The target is a helix-turn-helix protein from Micromonosporaceae.

Target sequence: MSGNLPTPYAELADIIASLPLLLREARRTRRLSLRAAAKELGMSFSTVSRIEAGDDCALSNAIAVLRWLDRMPIGGAS

Starting nanobody, numbered sequentially along the chain: EVQLVESGGGLVQAGGSLRLSCVASGINIGDEAMAWYRQPPGNERDWVATIDGDDIDYADSVKGRFTVSRDNAKNTLYLQMNSLEPEDTATYYCWDHDNMIWGQGTLVTVSS

Computed backbone of the complex, before any changes:
């Protein structure tokens, strides 16, 4: 494994390609509605829905989602 | 099992109107976040509108011309399209967010 580790760019590309699934799973795990997730993300509920549907999104939205995925859930335990 | 079936597409002249229907089964359409998308020939799928509860968002390109509505008794989502332009030519799909299910699509052709 260690001799053929993916590059940081390949890993980032894989994460970006999986963004719809990652957002949906994190939202479900945090028990957030579309509207509640949109509020945390700073985007409209329709934008969250479009990202989960697999639509191409603005780079700023992709960055916002990635930073949100990396945060502790608001209103959850911890 | 969830299924969505679109209908109402056809050929219409620019400036005309059409109403699309999306009949759902296996869900209660009034409880779902739903959307309309379209795919112009040879192009990527474009978002048209999303409805969740009483909130509806529209793409800027259709705002003021298209209206989304629901008939819960018929379990049907509608897209009323007015002032149609040739750029509205596309296959139109309804989408159920919570189940991640697409319909089969209905073709709308707007001639100039």
């Amino acid at each position: 494994m260690s001799g053929n580790l993916p590059t940081p760019y390949a890993e980032l590309a894989d994460i970006i390609a999986s963004l719809p699934l990652l957002l949906r799973e994190a939202r479900r795990t945090r028990r957030l509605s579309l509207r509640a997730a949109a509020k945390e993300l700073g985007m409209s509920f329709s934008t969250v829905s479009r990202i989960e549907a697999g639509d191409d999104c603005a780079l700023s939205n992709a960055i916002a989602v990635l930073r949100w995925l990396d945060r502790m859930p608001i209103g959850g335990a911890s | 099992e969830v299924q969505l079936v679109e209908s109402g597409g056809g050929l219409v002249q620019a400036g005309g109107s059409l109403r699309l229907s999306c009949v759902a089964s296996g869900i209660n359409i009034g409880d779902e976040a739903m959307a309309w998308y379209r795919q112009p020939p040879g192009n990527e799928r474009d978002w048209v509108a999303t409805i969740d509860g009483d909130d509806i968002d529209y793409a800027d390109s259709v705002k003021g011309r298209f209206t989304v509505s629901r008939d819960n008794a018929k379990n049907t989502l509608y897209l009323q399209m007015n002032s149609l332009e040739p750029e509205d030519t596309a296959t139109y799909y309804c989408w159920d967010h919570d189940n991640m299910i697409w319909g089969q699509g209905t073709l709308v052709t707007v001639s100039s």

All structures and binding outcomes here are predictions from modeled complexes, not measurements.

The first design combined the binder substitutions Asp52→Gly, Ile56→Asp and Met100→Ala, and was expected to weaken binding. Asp52 in CDR2 had rested against the target's Phe45, Ile56 had grazed the same ring, and Met100 in CDR3 had lain against the target's Arg24. The variant had no reliable modeled complex, perhaps because glycine and alanine left too little side chain to cover those surfaces.

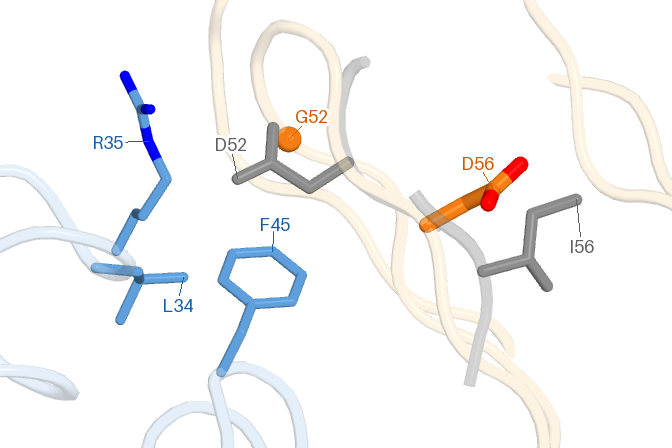
Asp52→Gly and Ile56→Asp near target Leu34, Arg35 and Phe45, with old side chains gray, new ones orange and target residues blue. Here and below, any dashes link polar atoms that lie close in one sampled model; the text goes by what most predictions agree on, which may be fewer bonds.

With Asp52→Arg, Trp95→Gln and His97→Ile introduced into the starting design, predicted affinity fell sharply. In CDR3, Trp95 had covered the target's Ala53, while His97 had hydrogen-bonded to target Arg27, Ser49 and Glu52. Isoleucine's side chain cannot form such bonds, a plausible cost, although no trustworthy pose emerged to show it.

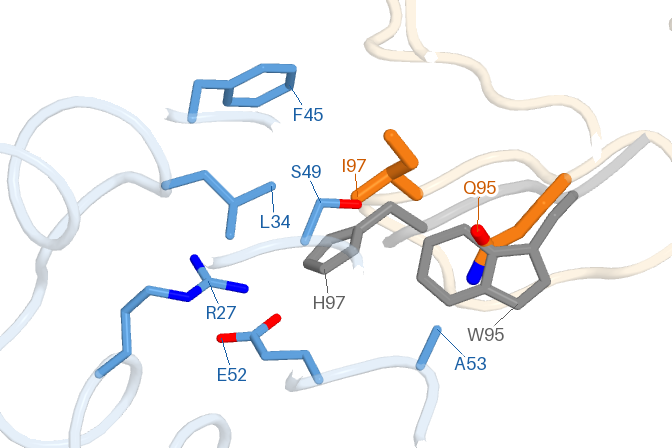
His97→Ile and Trp95→Gln with target Arg27, Leu34, Phe45, Ser49, Glu52 and Ala53.

Where Ala33→Thr, Thr50→Ile, Asp57→Lys and His97→Phe were made, computed affinity dropped a long way. Ala33 in CDR1 had skimmed the target's Leu34. In CDR2, Thr50 and Asp57 had both sat against target Phe45 and Ser46, with Asp57 hydrogen-bonding to the serine. Phenylalanine kept a ring at 97 but lacked histidine's polar nitrogens, though without a dependable pose the cause stayed open.

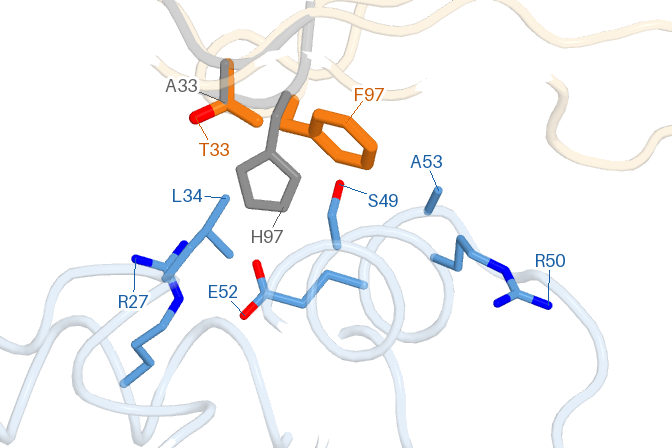
His97→Phe and Ala33→Thr overlaid on the earlier pose, near target Arg27, Leu34, Ser49 and Glu52.

For Ala33→Met, Asp52→Glu and Asp57→Tyr, predicted binding suffered badly. The variant found no convincing placement on the target. Each substitution enlarged a side chain facing target Leu34 or Phe45, so crowding was one possible reason.

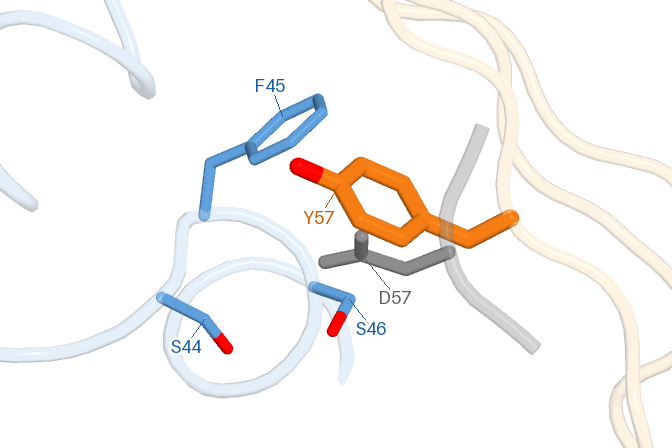
Asp57→Tyr beside target Ser44, Phe45 and Ser46.

Ile56→Tyr, Asp57→Gln, Trp95→Asp and Met100→Gln were together expected to weaken binding greatly. The new contacts could not be modeled with confidence. Chemically, the design altered the edge of the target's Phe45 patch and put polar groups where greasy ones had met target Ala53 and Arg24. A carboxylate seemed an especially poor partner for alanine's methyl group.

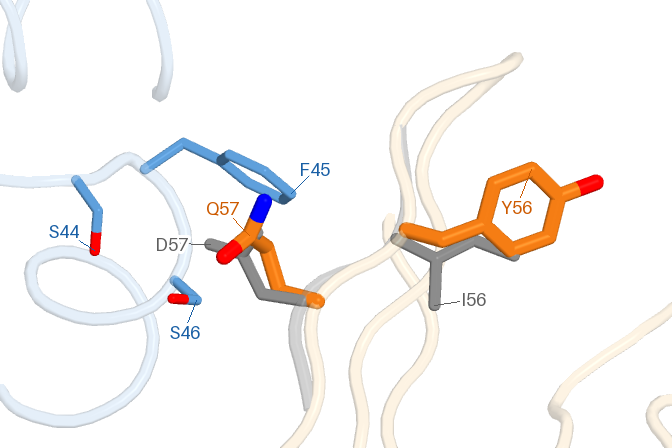
Asp57→Gln and Ile56→Tyr overlaid on the earlier pose, beside target Ser44, Phe45 and Ser46.

After His97→Asp and Met100→Lys were introduced, modeled affinity fell steeply. No credible pose remained. If the old arrangement had held, Asp97 would have faced the target's acidic Glu52 and Lys100 its basic Arg24, so like-charge repulsion may have hurt at either site.

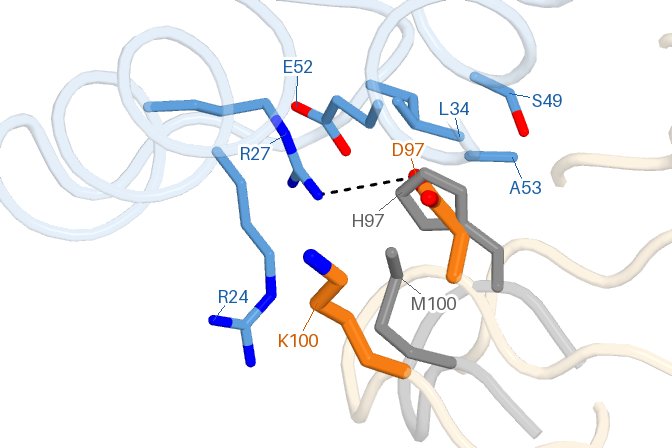
His97→Asp and Met100→Lys with target Arg24, Arg27, Leu34, Ser49, Glu52 and Ala53.

In the design carrying Thr50→Phe, Asp55→Gln and Trp95→Leu, predicted affinity was far lower. Asp55 in CDR2 had formed a salt bridge with the target's Arg35. Besides removing that charge, the design put a bulky ring near target Phe45 and took away the one over target Ala53. Its pose was too uncertain to separate these effects.

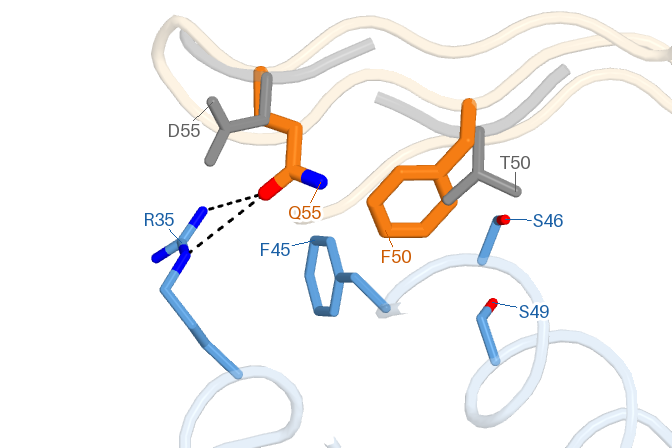
Thr50→Phe and Asp55→Gln near target Arg35, Phe45, Ser46 and Ser49.

As for Thr50→Ile, Asp52→Asn, Asp55→Asn and Asp57→Glu, predicted binding was essentially unaffected. These conservative replacements all stayed against the target's Phe45, and Glu57 hydrogen-bonded to target Ser44 as well as Ser46. The salt bridge to target Arg35 disappeared, as did His97's bond to target Arg27. Gains and losses may have canceled, and the starting design remained the current lead.

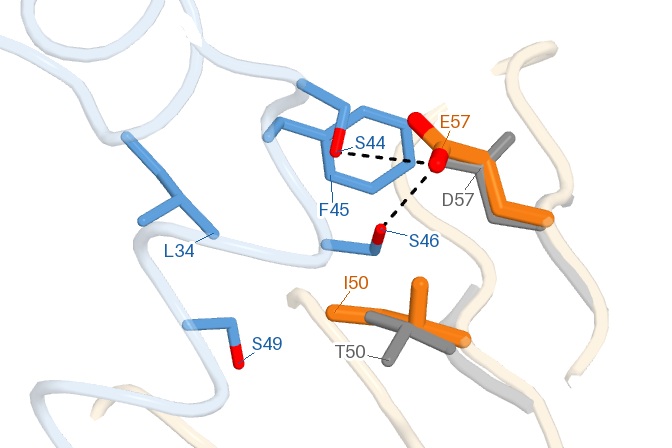
Asp57→Glu and Thr50→Ile with target Leu34, Ser44, Phe45, Ser46 and Ser49.

Asp52→Glu, Asp57→Trp and Trp95→Met were expected to leave binding much weaker. The complex could not be reliably placed. As in earlier designs, a large ring arrived beside target Phe45 and Ser46 and the aromatic cover on target Ala53 was removed, either of which could have spoiled the fit.

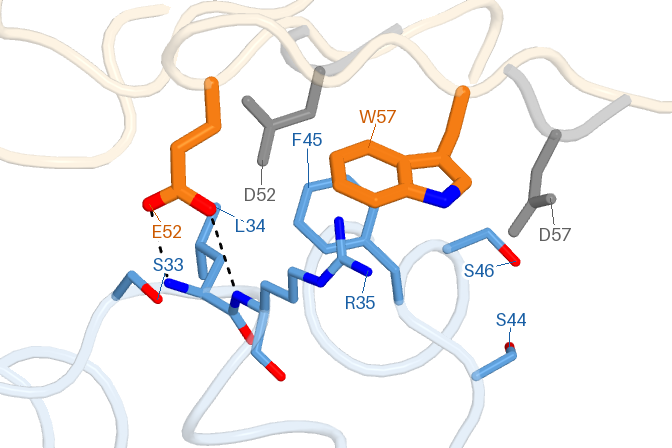
Asp52→Glu and Asp57→Trp near target Leu34, Arg35, Phe45 and Ser46.

With Asp55→Gln and Ile56→Trp introduced, computed affinity held about steady. Gln55 traded the salt bridge with target Arg35 for a hydrogen bond, and the binder's neighboring Asp54 took over the charge pairing, which probably cushioned the change. Trp56 only brushed target Phe45, as isoleucine had, so its extra bulk added little contact. Neither substitution was kept.

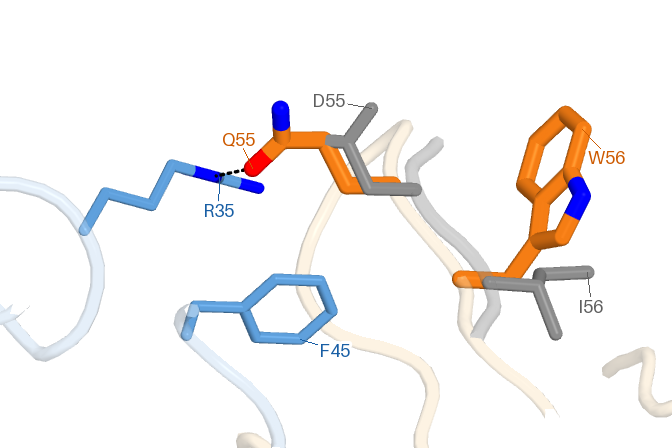
Asp55→Gln and Ile56→Trp beside target Arg35 and Phe45.

Where Asp55→Met and His97→Ala were made, predicted affinity declined. Met55 lay against target Arg35 and Phe45 but could not form a salt bridge. Ala97 made only glancing contact with target Arg27, Ser49 and Glu52, the histidine's hydrogen-bond partners. A new salt bridge from binder Asp98 to target Arg27 was apparently not enough to compensate.

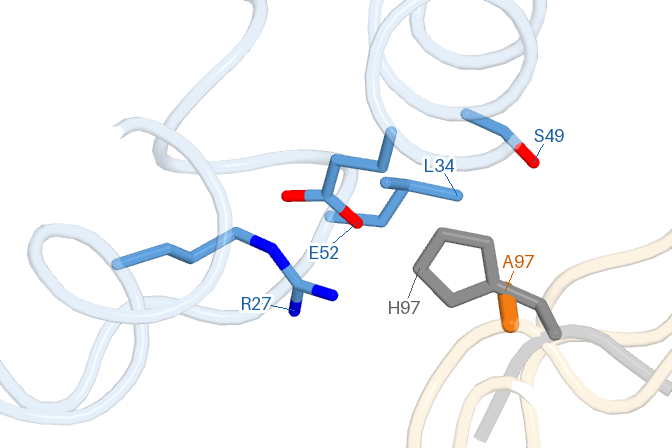
His97→Ala with target Arg27, Leu34, Ser49 and Glu52.

In the case of Asn28→Ile, Ile29→Val and Glu32→His in CDR1, plus Asp54→Gly in CDR2, modeled binding was about the same. None of these positions touched the target consistently before or after, which fitted the result. The starting design stayed in place.

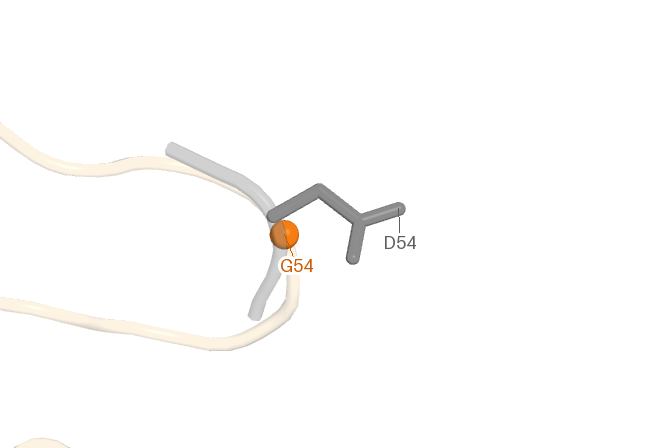
Asp54→Gly, with no target residue close enough to be drawn.

Asp54→Gly, Trp95→Phe, Asp98→Lys and Asn99→Ser were expected to improve binding. Phe95 kept a smaller aromatic ring on the target's Ala53, and the framework's Tyr37 now reached that alanine too. Lys98 formed a backbone hydrogen bond with target Arg24, Gly54 grazed target Arg35, and Ser99 made no lasting contact.

Elsewhere, Ala33 settled against target Leu34, Thr50 exchanged its contact with target Ser46 for a hydrogen bond to Ser49, and His97 lost its bond to target Arg27. The smaller ring may have let the binder seat better, and shedding two aspartates may have mattered, but no substitution could be credited alone. This design became the current lead.

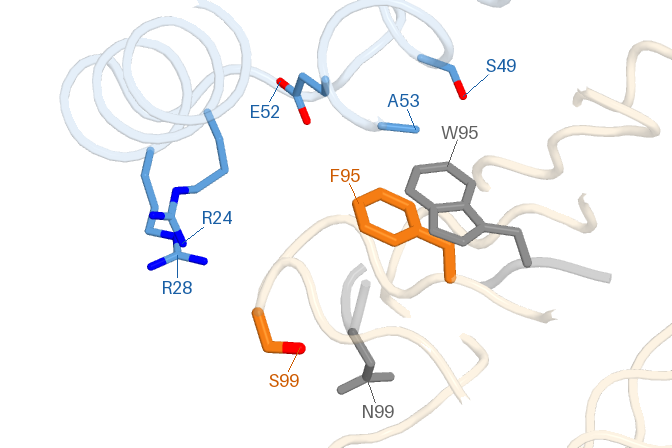
Trp95→Phe and Asn99→Ser near target Arg24, Arg28, Ser49, Glu52 and Ala53.

With Phe95→Trp, His97→Asn, Lys98→Phe and Ser99→Asp introduced into that lead, predicted affinity fell. The local contacts explained little: Trp95 still covered target Ala53, Asn97 retained the bonds to target Ser49 and Glu52, Phe98 kept the backbone bond to target Arg24, and Asp99 merely skimmed that arginine. However, Tyr37 lost its hydrogen bond to the target's Asp55, and Thr50 its bond to target Ser49, suggesting a less favorable seating.

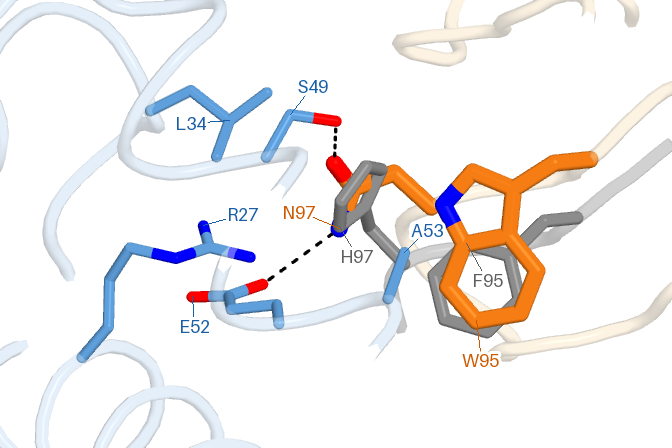
His97→Asn and Phe95→Trp with target Arg27, Leu34, Ser49, Glu52 and Ala53.

Where Ala35→Tyr, Ile56→Asn and His97→Arg were made, computed affinity plunged. Ala35 in CDR1 had sat just within reach of target Ser49, and Ile56 at the fringe of target Phe45. No dependable pose was found, but tyrosine and arginine might both have been too large for the space around that serine.

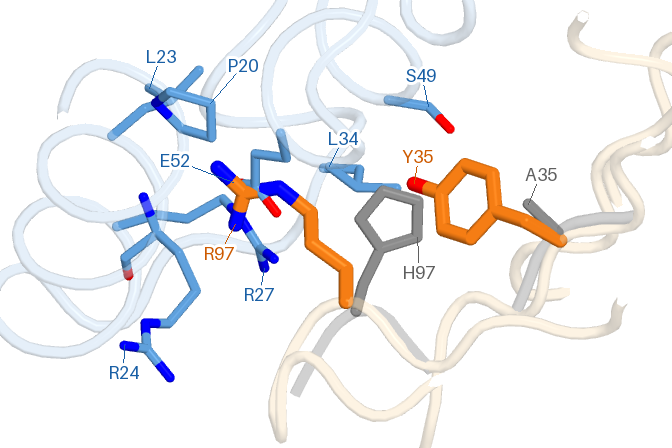
His97→Arg and Ala35→Tyr overlaid on the earlier pose, near target Arg24, Arg27, Leu34, Ser49 and Glu52.

For Ala33→Pro with His97→Phe, predicted binding suffered. Pro33 preserved the contact with target Leu34. Phe97 lay against target Ser49, Glu52 and Ala53 and made a backbone bond to target Arg24, but the side-chain hydrogen bonds were gone. The framework's Trp102 also lost touch with target Ala53. A nonpolar ring seemed an incomplete substitute in this polar spot.

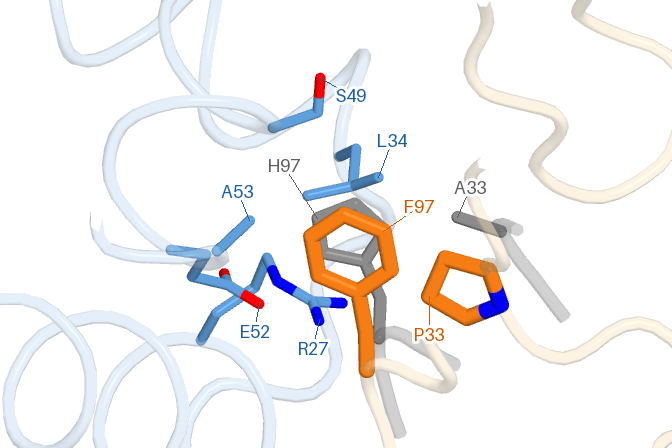
His97→Phe and Ala33→Pro with target Arg27, Leu34, Ser49, Glu52 and Ala53.

Asn28→Ile, Asp31→Glu and Asp57→Ala were expected to strengthen binding. The two CDR1 positions stayed clear of the target. Ala57 gave up the hydrogen bond to target Ser46 but remained against Phe45, and His97 regained close contact with target Glu52. As the only substitution at the interface, Ala57 was the likeliest contributor, perhaps because a methyl group meets an aromatic ring without the cost of stripping water from a charge. All three passed into the current lead.

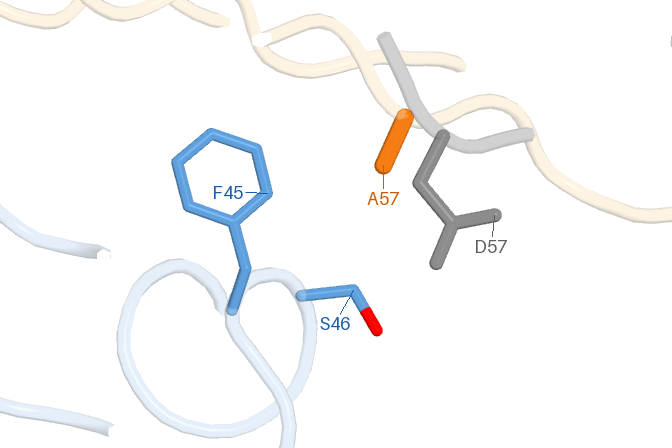
Asp57→Ala beside target Phe45 and Ser46.

With Ala35→Ser and Asp52→Gln introduced, modeled affinity rose. In the current lead, Asp52 had been touching target Leu34 and Phe45 and hydrogen-bonding to the leucine's backbone. The longer, neutral Gln52 kept all of this and also reached target Ser33, a plausible source of the gain. Ser35 made no steady contact, while His97 lost its bond to target Ser49 and some packing. The pair was carried forward, with their separate effects unresolved.

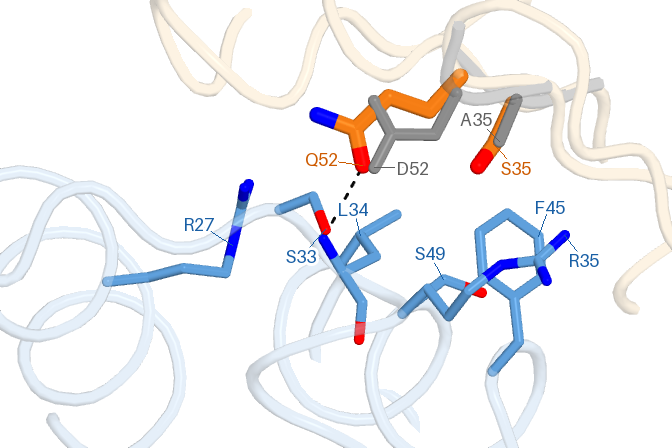
Asp52→Gln and Ala35→Ser near target Ser33, Leu34, Arg35, Phe45 and Ser49.

Where Thr50→Phe, Gln52→Asp, His97→Trp and Lys98→Gln were made, predicted affinity dropped heavily. Thr50 and His97 had hydrogen-bonded to target Ser49 and Glu52 respectively, Gln52 had reached target Ser33, and Lys98 had only grazed target Arg24. Two bulky rings may have overfilled the area around the target's Ser49, though no reliable pose was available to confirm it.

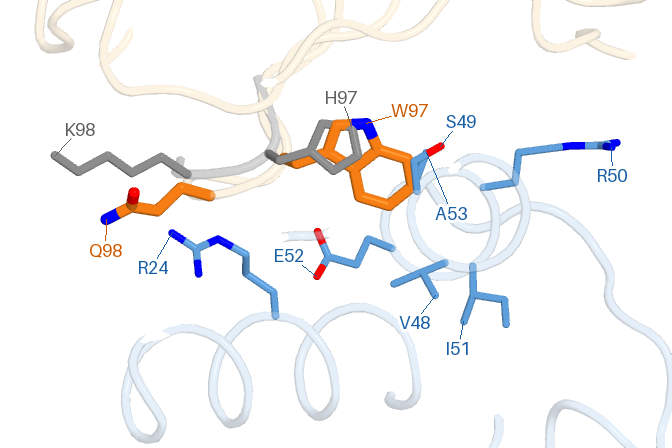
His97→Trp and Lys98→Gln overlaid on the earlier pose, near target Arg24, Ser49, Glu52 and Ala53.

The best design overall was therefore the lead that gained Ala35→Ser and Asp52→Gln, on top of Asn28→Ile, Asp31→Glu, Asp54→Gly, Asp57→Ala, Trp95→Phe, Asp98→Lys and Asn99→Ser. It was predicted to bind far better than the start, with a confidently modeled interface.

Final sequence: EVQLVESGGGLVQAGGSLRLSCVASGIIIGEEAMSWYRQPPGNERDWVATIQGGDIAYADSVKGRFTVSRDNAKNTLYLQMNSLEPEDTATYYCFDHKSMIWGQGTLVTVSS

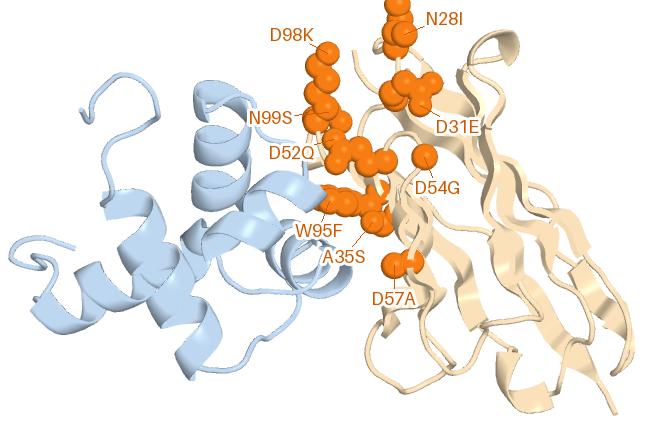
The final complex, with the target pale blue, the binder pale orange and side chains that differ from the start as orange spheres.

Against this target, the predictions favored surrounding its Phe45 with modest side chains: threonine at binder position 50, glutamine at 52 and alanine at 57. Binder Asp55 joined them and paired with target Arg35, though neutral amides were tolerated there. Ala33 met target Leu34, and the framework's Trp47 lay on target Ser46 and Arg50.

The target's Ala53 was best served by aromatic rings, from Phe95 and the framework's Tyr37 and Trp102, with Tyr37 also bonding to target Asp55. The models favored histidine at 97, hydrogen-bonded to target Glu52, and methionine at 100, against target Pro20, Leu21 and Arg24. Every design that replaced either fared worse.

The predictions argued against large rings at binder positions 50 and 57, non-aromatic residues at 95, and glutamate or arginine at 52. Because those substitutions always came with others, each warning remains an inference.